Design review of a minibinder against a peptidase C39 domain-containing protein

The site on this bacterial peptidase C39 domain-containing protein poses a problem of mixed chemistry. Its strands and loops place tryptophan, leucine and proline beside acidic and basic side chains, so a binder must cover nonpolar surface while leaving the charges either paired or open to water. All structures and outcomes here are computed rather than measured, with each verdict reflecting how a structure prediction model rates that variant's interface.

Target sequence: MPCRLAGLFALFFSLAFQGVATGAPGIWLDVPFVKQERNACGAASISMVMQYWNKDKSLLLSAGADPRVIQQALYSKEAKGIFASSMERYFQEAGFRTFVFQGEWMDLKHHLLLGRPLIVCLKGSRRNDPRHYVVVTGLDWQQDLVLVNDPAQRKLLRLERADFEKSWNAAGQWTLLALPKQDE

Starting binder, a helical design of 72 residues: MTKIEKAIIESVKEYGFDVPESELLEMAKKVLKDGEKKIKRLLEEEDYEEEVLEDYYYAFAMQVSNYVAANQ

Co-folded model of the target and the binder:
């Protein structure tokens, strides 16, 4: 595999031993961007994560990462989108391990430093505001920013940490980590 | 040194690294080579937003900073 992003991961481990002002200001993972179709933020988010990992494998999984295929397979009128459990199953059937948890800032930092983008759910403050999936691709801990690919807006959207956490908390801090299986 | 390279290096220097500018330039060139196609595609759009271009410069500077931190 020509892309050894494990080397990038190793670079951030060296940084973790610094307790001085000379450390890296943040982390950004270049996750491919997928613009969503109407009501398709879940499918686009799954697609972005699968494409990110597929770059390292050079595999023939491009059809399973197609956001239109994902939307067709998983869209539910009841959910007005894709159920979280359906996202997990789709990743698992595609050869990923999945972890769903209530995330915190340090969880984002930990996994991003390991080269792992995350899917999170954001929601407005009103009770009936719709849930929206985005991919967390980075953090800037000097400026307290969260870097996301927002399939409804654009790649590399820089969100203030406080605003991000408010929307994330409103959605229960829901966080999904999908990692390729080694033996598959 | 191009305007883009200068902007990236200036941003990296604001993080306080003690690294020769020639080394920062070498790393900036590597990062820009990987991102060159994306920037070229953006610049060819008639209505591209400068904010999006500046976001790419921001991300590239962060990547250069990560390389610098790893090599110290």
């Amino acid at each position: 595999m020509p892309c050894r992003l494990a080397g990038l991961f190793a670079l951030f481990f060296s940084l973790a031993f610094q307790g001085v002002a000379t450390g890296a200001p943040g982390i950004w993972l270049d996750v491919p961007f997928v613009k969503q179709e109407r009501n398709a933020c879940g499918a686009a988010s799954i697609s972005m994560v699968m494409q990110y990992w597929n770059k390292d494998k050079s595999l023939l999984l491009s059809a399973g990462a197609d956001p239109r295929v994902i939307q067709q397979a998983l869209y539910s009128k009841e959910a007005k989108g894709i159920f979280a459990s359906s996202m997990e199953r789709y990743f698992q059937e595609a050869g990923f391990r999945t972890f769903v948890f209530q995330g915190e800032w340090m969880d984002l930092k930990h996994h991003l430093l390991l080269g792992r983008p995350l899917i999170v759910c954001l929601k407005g403050s009103r009770r009936n505001d719709p849930r929206h999936y985005v991919v967390v691709t980075g953090l800037d801990w000097q400026q307290d920013l969260v870097l996301v690919n927002d399939p409804a807006q654009r790649k590399l959207l820089r969100l203030e940490r406080a605003d991000f956490e408010k929307s994330w908390n409103a959605a229960g801090q829901w966080t999904l980590l999908a990692l390729p299986k080694q033996d598959e | 040194m191009t305007k883009i390279e200068k902007a990236i290096i200036e941003s990296v220097k604001e993080y306080g690294f003690d690294v020769p500018e020639s080394e920062l330039l070498e790393m900036a060139k590597k990062v820009l080579k990987d991102g060159e196609k994306k920037i070229k595609r953006l610049l060819e759009e008639e209505d591209y937003e400068e904010e999006v271009l500046e976001d790419y410069y921001y991300a590239f500077a962060m990547q250069v900073s990560n390389y610098v931190a790893a090599n110290q």

Each round alters the baseline, meaning the best design so far, and only improvements carry forward.

Round 1 tries A69→F in the binder's third helix, where alanine rests against target A24. In the computational screen, the change is predicted to leave binding about the same, so alanine stays. The variant cannot be placed on the target reliably, which leaves the ring's contacts unknown.

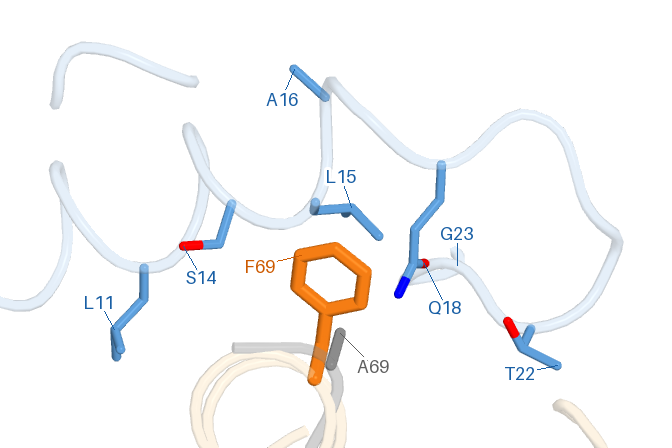
A69→F laid onto the earlier pose, with the old side chain gray, the new one orange and target residues, including L15, T22 and G23, blue. The close-ups each come from a single predicted structure, whose polar contacts are dashed; a bond that most other predictions lack is treated as absent in the text.

Round 2 makes G16→K at a binder loop position with no consistent target contact. Against the baseline, predicted binding is roughly equivalent, and glycine stays. The lysine only grazes target V20 and A21, neither of which offers a partner for its charge.

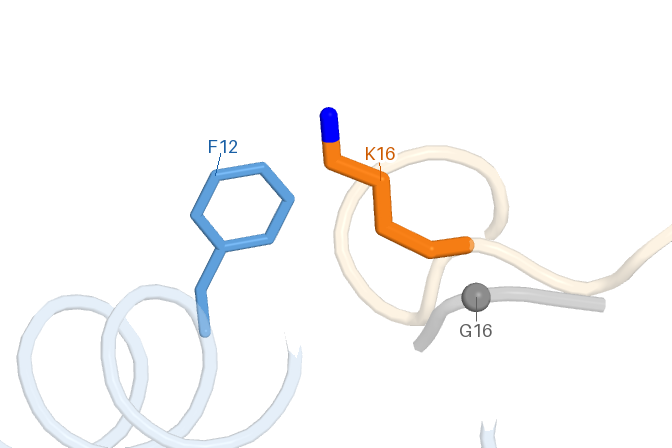
G16→K near target F12, with the old binder laid onto the new pose.

Round 3 returns to the alanine facing target A24 with A69→I. Following the change, modelled binding is essentially unaltered, and the baseline stands. Isoleucine still touches A24. Binder Y56, F60 and Q63 gain contacts with target W28, while binder Y15, E51 and S65 lose contacts elsewhere, so gains and losses may cancel.

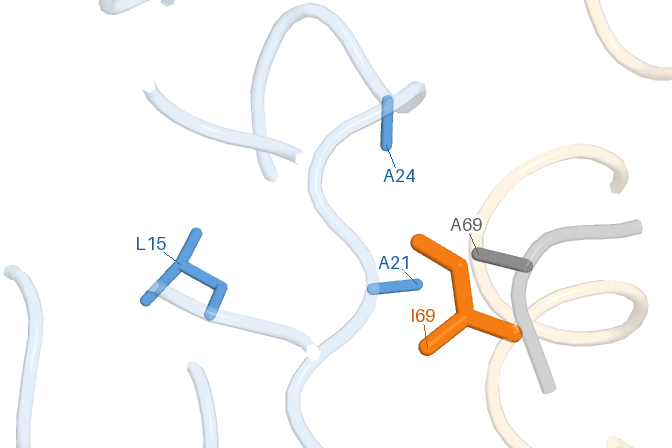
A69→I with target L15, A21 and A24.

Round 4 tests N66→S in helix 3, where asparagine brushes target A24, G26 and I27. With serine in place, binding is predicted to be maintained, and the change is not adopted. Serine still skims A24 and G26, suggesting that neither side chain contributes much.

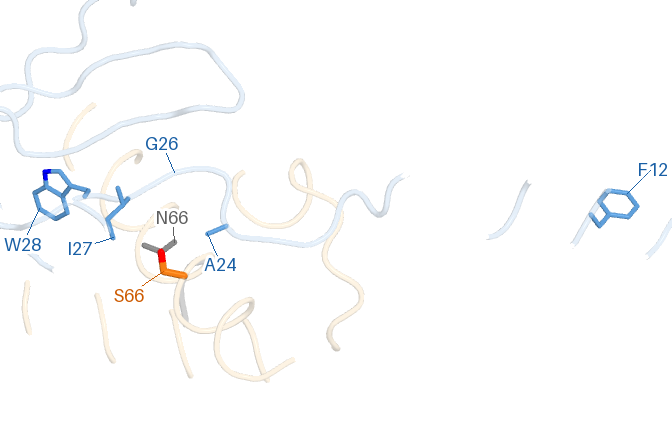
N66→S with target F12, A24, G26, I27 and W28.

Round 5 applies Y56→T to a helix 3 tyrosine lying against target K155. The binder is expected to bind about as tightly, and tyrosine stays. Threonine makes no lasting target contact, so the ring's packing on K155 seems to count for little in this design.

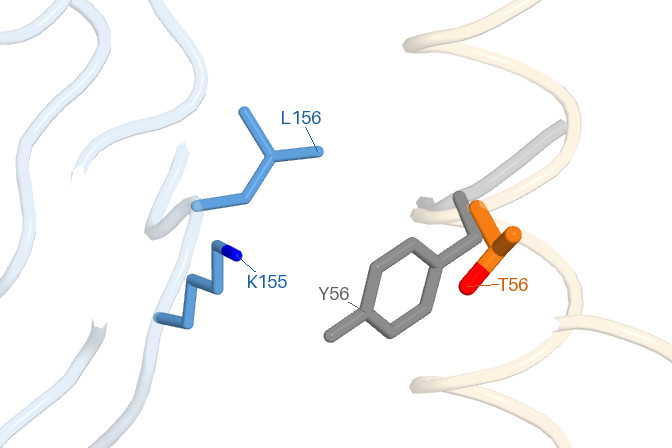
Y56→T with target K155 and L156.

Round 6 moves to helix 1 with Y15→L, replacing a ring that contacts target P25 and Q142. The screen predicts little difference in binding, and tyrosine stays. Leucine keeps P25 and loses Q142, which suggests that nonpolar cover for the proline is enough to match tyrosine on this baseline.

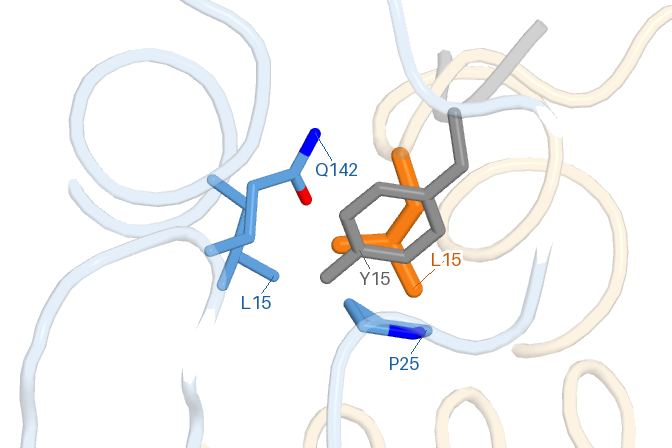
Y15→L with target L15, P25 and Q142, the old binder laid onto the new pose.

Round 7 makes M62→L in helix 3, where methionine lies across target G26, I27 and D140. Compared with the baseline, predicted binding is stronger, and L62 carries forward. Leucine settles against target P25 instead, and binder Y56 gains contact with target W28. A shorter, less flexible hydrophobic side chain plausibly fits the proline ring better than methionine fits a patch that includes a charged aspartate.

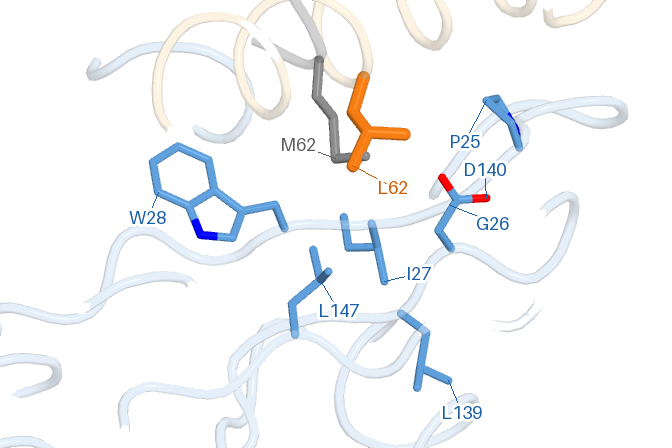
M62→L with target residues including P25, G26, I27 and D140.

Round 8 tries Y58→H one helical turn away. The tyrosine hydrogen bonds to target D140 and lies against it, L147, L156 and R158. Following the change, computed binding is enhanced, and H58 joins the baseline. Histidine keeps the hydrogen bond and all those neighbours except L156. Binder Y56 picks up L156 while giving up its W28 contact and a hydrogen bond to K155, and binder V52 and D55 now pack against target R154 and R158, respectively. The smaller ring may let the helix seat better while still satisfying the aspartate.

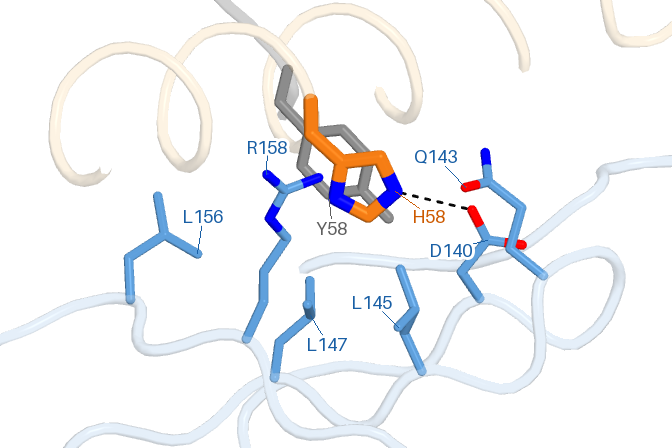
Y58→H with target residues including D140, L147, L156 and R158.

Round 9 tests Q63→S, shortening a helix 3 glutamine that leans on target W28. With this applied, modelled binding holds roughly steady, and glutamine stays. Serine hardly reaches the tryptophan, so contact from this position appears dispensable.

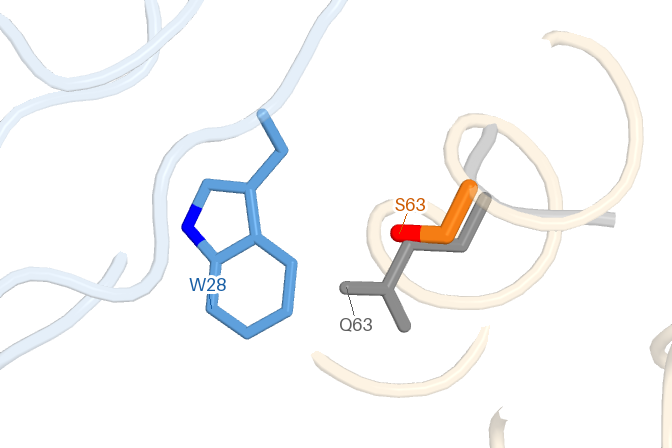
Q63→S with target W28.

Round 10 makes D55→S in helix 3, where aspartate forms salt bridges with target R154 and R158 and also packs against the latter. The binder is expected to bind more tightly, and S55 is kept. Serine fits against target L156 and R158 and hydrogen bonds to R158. That arginine also gains a salt bridge from binder E51 and a hydrogen bond from binder H58, which leaves target L147, while binder A69 reaches target G23. Burying a carboxylate beside a leucine is costly, so a small neutral hydroxyl may serve better, especially with a neighbour supplying the negative charge.

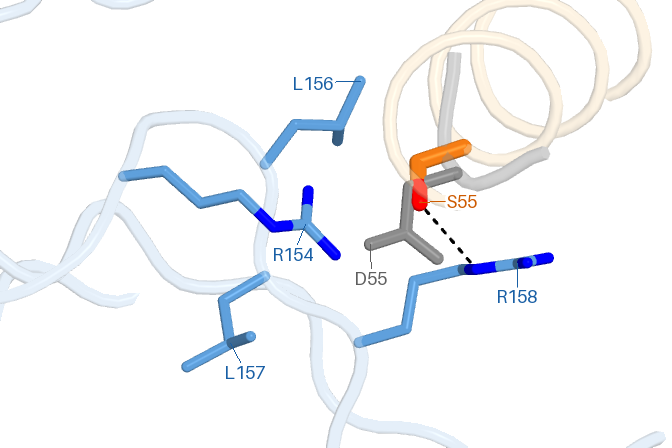
D55→S with target R154, L156, L157 and R158.

Round 11 combines V52→T and A59→V in helix 3. The old valine touches target R154, and the alanine touches target W28 and L156. In the screen, the pair is predicted to strengthen binding, and both carry forward. T52 only brushes R154 and K155, while V59 retains the alanine's partners. Binder E49 gains a salt bridge to R154, and binder E51 packs against R154 while losing its bridge to R158. Binder Y15 trades a hydrogen bond to target Q143 for packing, and binder K38 no longer sits near the like charge of target K155. Fuller hydrophobic packing and better charge pairing are both plausible reasons, but neither change can be credited alone.

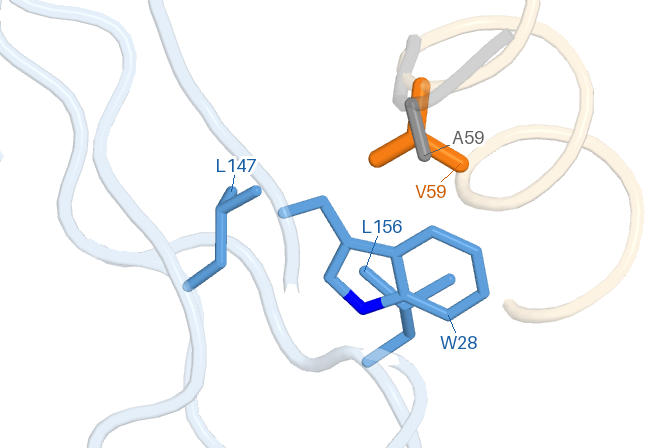
A59→V with target W28, L147 and L156, the old binder laid onto the new pose.

Round 12 tries L42→H in helix 2, at a leucine with no regular target contact. Relative to the baseline, predicted binding is weaker, so leucine stays. Histidine finds no steady partner either, and binder Y15 stops packing against target D140. The contacts do not readily explain the result, though a polar ring might disturb the binder's own helix packing.

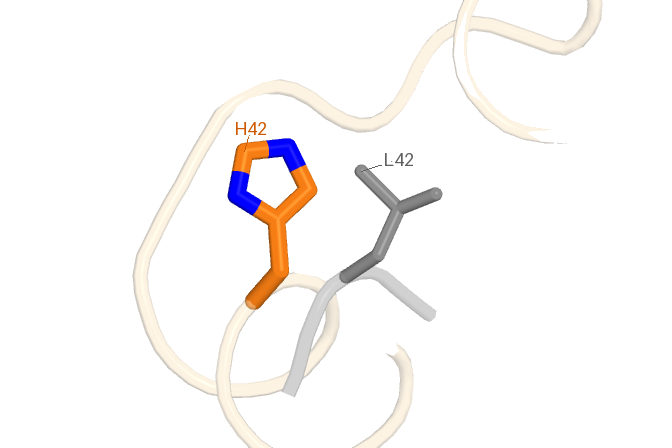
L42→H, with no target residue close enough to be drawn.

Round 13 makes A69→R, at an alanine that now only skims the target loop from A21 to A24. Following the change, modelled binding is reduced, and alanine stays. Arginine rests on target G23 and hydrogen bonds to its backbone. Since phenylalanine and isoleucine are neutral on the starting design, the cost may lie in confining a flexible, charged group without a countercharge, although the baselines differ.

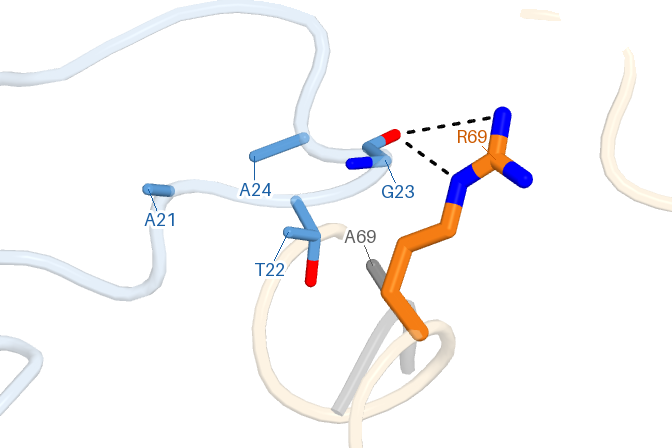
A69→R with target A21, T22, G23 and A24.

Round 14 tests Y15→F. By now this tyrosine contacts target P25, D140, Q142 and Q143 and hydrogen bonds to D140. With the hydroxyl removed, binding is predicted to fall, and tyrosine stays. Phenylalanine retains only P25 and Q142, pointing to the lost hydrogen bond as the likely cause. That also fits the neutral result for leucine in round 6, when the baseline has no such bond to lose.

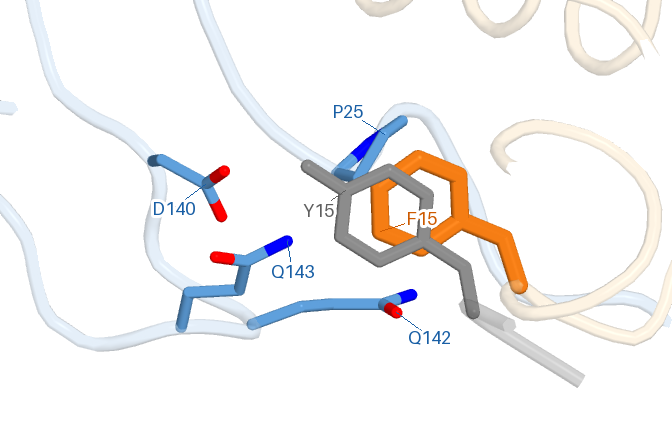
Y15→F with target P25, D140, Q142 and Q143.

Round 15 applies S65→T to a helix 3 serine beside target P25. The binder is expected to bind less tightly, and serine stays. Threonine still meets the proline, but binder F17 loses its own contact with it. The added methyl group may crowd the side chains gathered there.

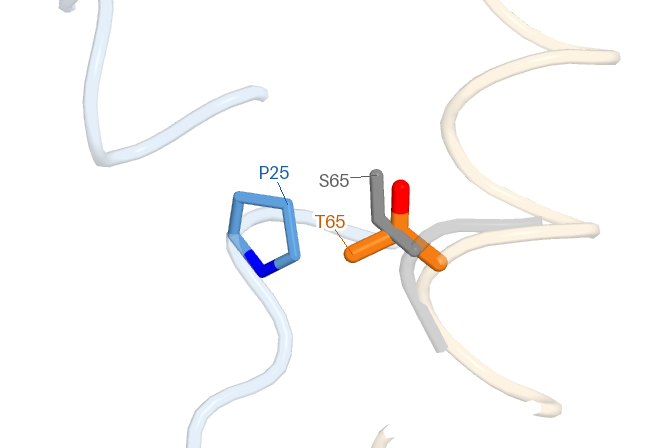
S65→T with target P25.

Round 16 makes E51→R in helix 3, where glutamate lies along target R154 and forms a salt bridge with it. The screen predicts far weaker binding, and glutamate stays. The new arginine puts positive charge next to R154, and the binder shifts on the target. Binder E49 loses its bridge to R154, and binder S55 loses its L156 packing and its hydrogen bond to R158. Repulsion probably unsettles this whole polar network.

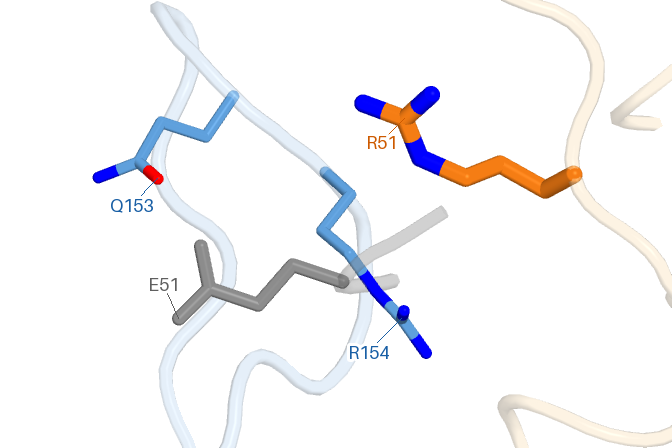
E51→R with target Q153 and R154, the old binder laid onto the new pose.

The best design is the baseline from round 11, carrying V52→T, D55→S, Y58→H, A59→V and M62→L. It is predicted to bind far better than the start, and its interface is modelled with confidence.

Final binder: MTKIEKAIIESVKEYGFDVPESELLEMAKKVLKDGEKKIKRLLEEEDYEEETLESYYHVFALQVSNYVAANQ

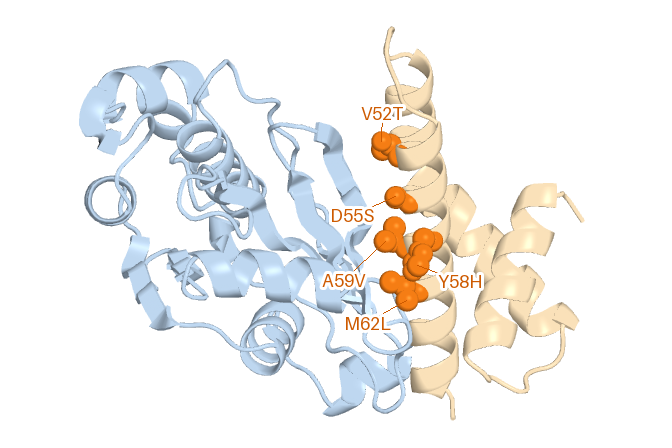
The whole final complex, with the target pale blue, the binder pale orange and the side chains that differ from the start as orange spheres.

The predictions favor a binder that lays helix 3 across the site with compact side chains at its centre. Target P25 is best served by leucine at binder position 62 and a small serine at 65, with binder Y15 and F17 alongside. Target W28 and L156 take nonpolar cover from binder V59 and Y56, though V59 is tested only together with T52, and Y56 is replaceable in the starting design. Target D140 favors hydrogen bonds from binder Y15 and H58, and target R158 favors the modest polar side chains of binder S55 and H58. Complementary charges sit further out, with binder E49 and E51 on target R154 and binder K38 on target D30.

Above all, the predictions argue against positive charge at binder position 51. They also disfavor removing the hydroxyl at 15 once it reaches D140, adding a branch at 65, and putting histidine in place of L42, even though it lies off the interface. Serine at 63 or 66 brings no predicted gain, nor does hydrophobic bulk at 69, where arginine is best avoided.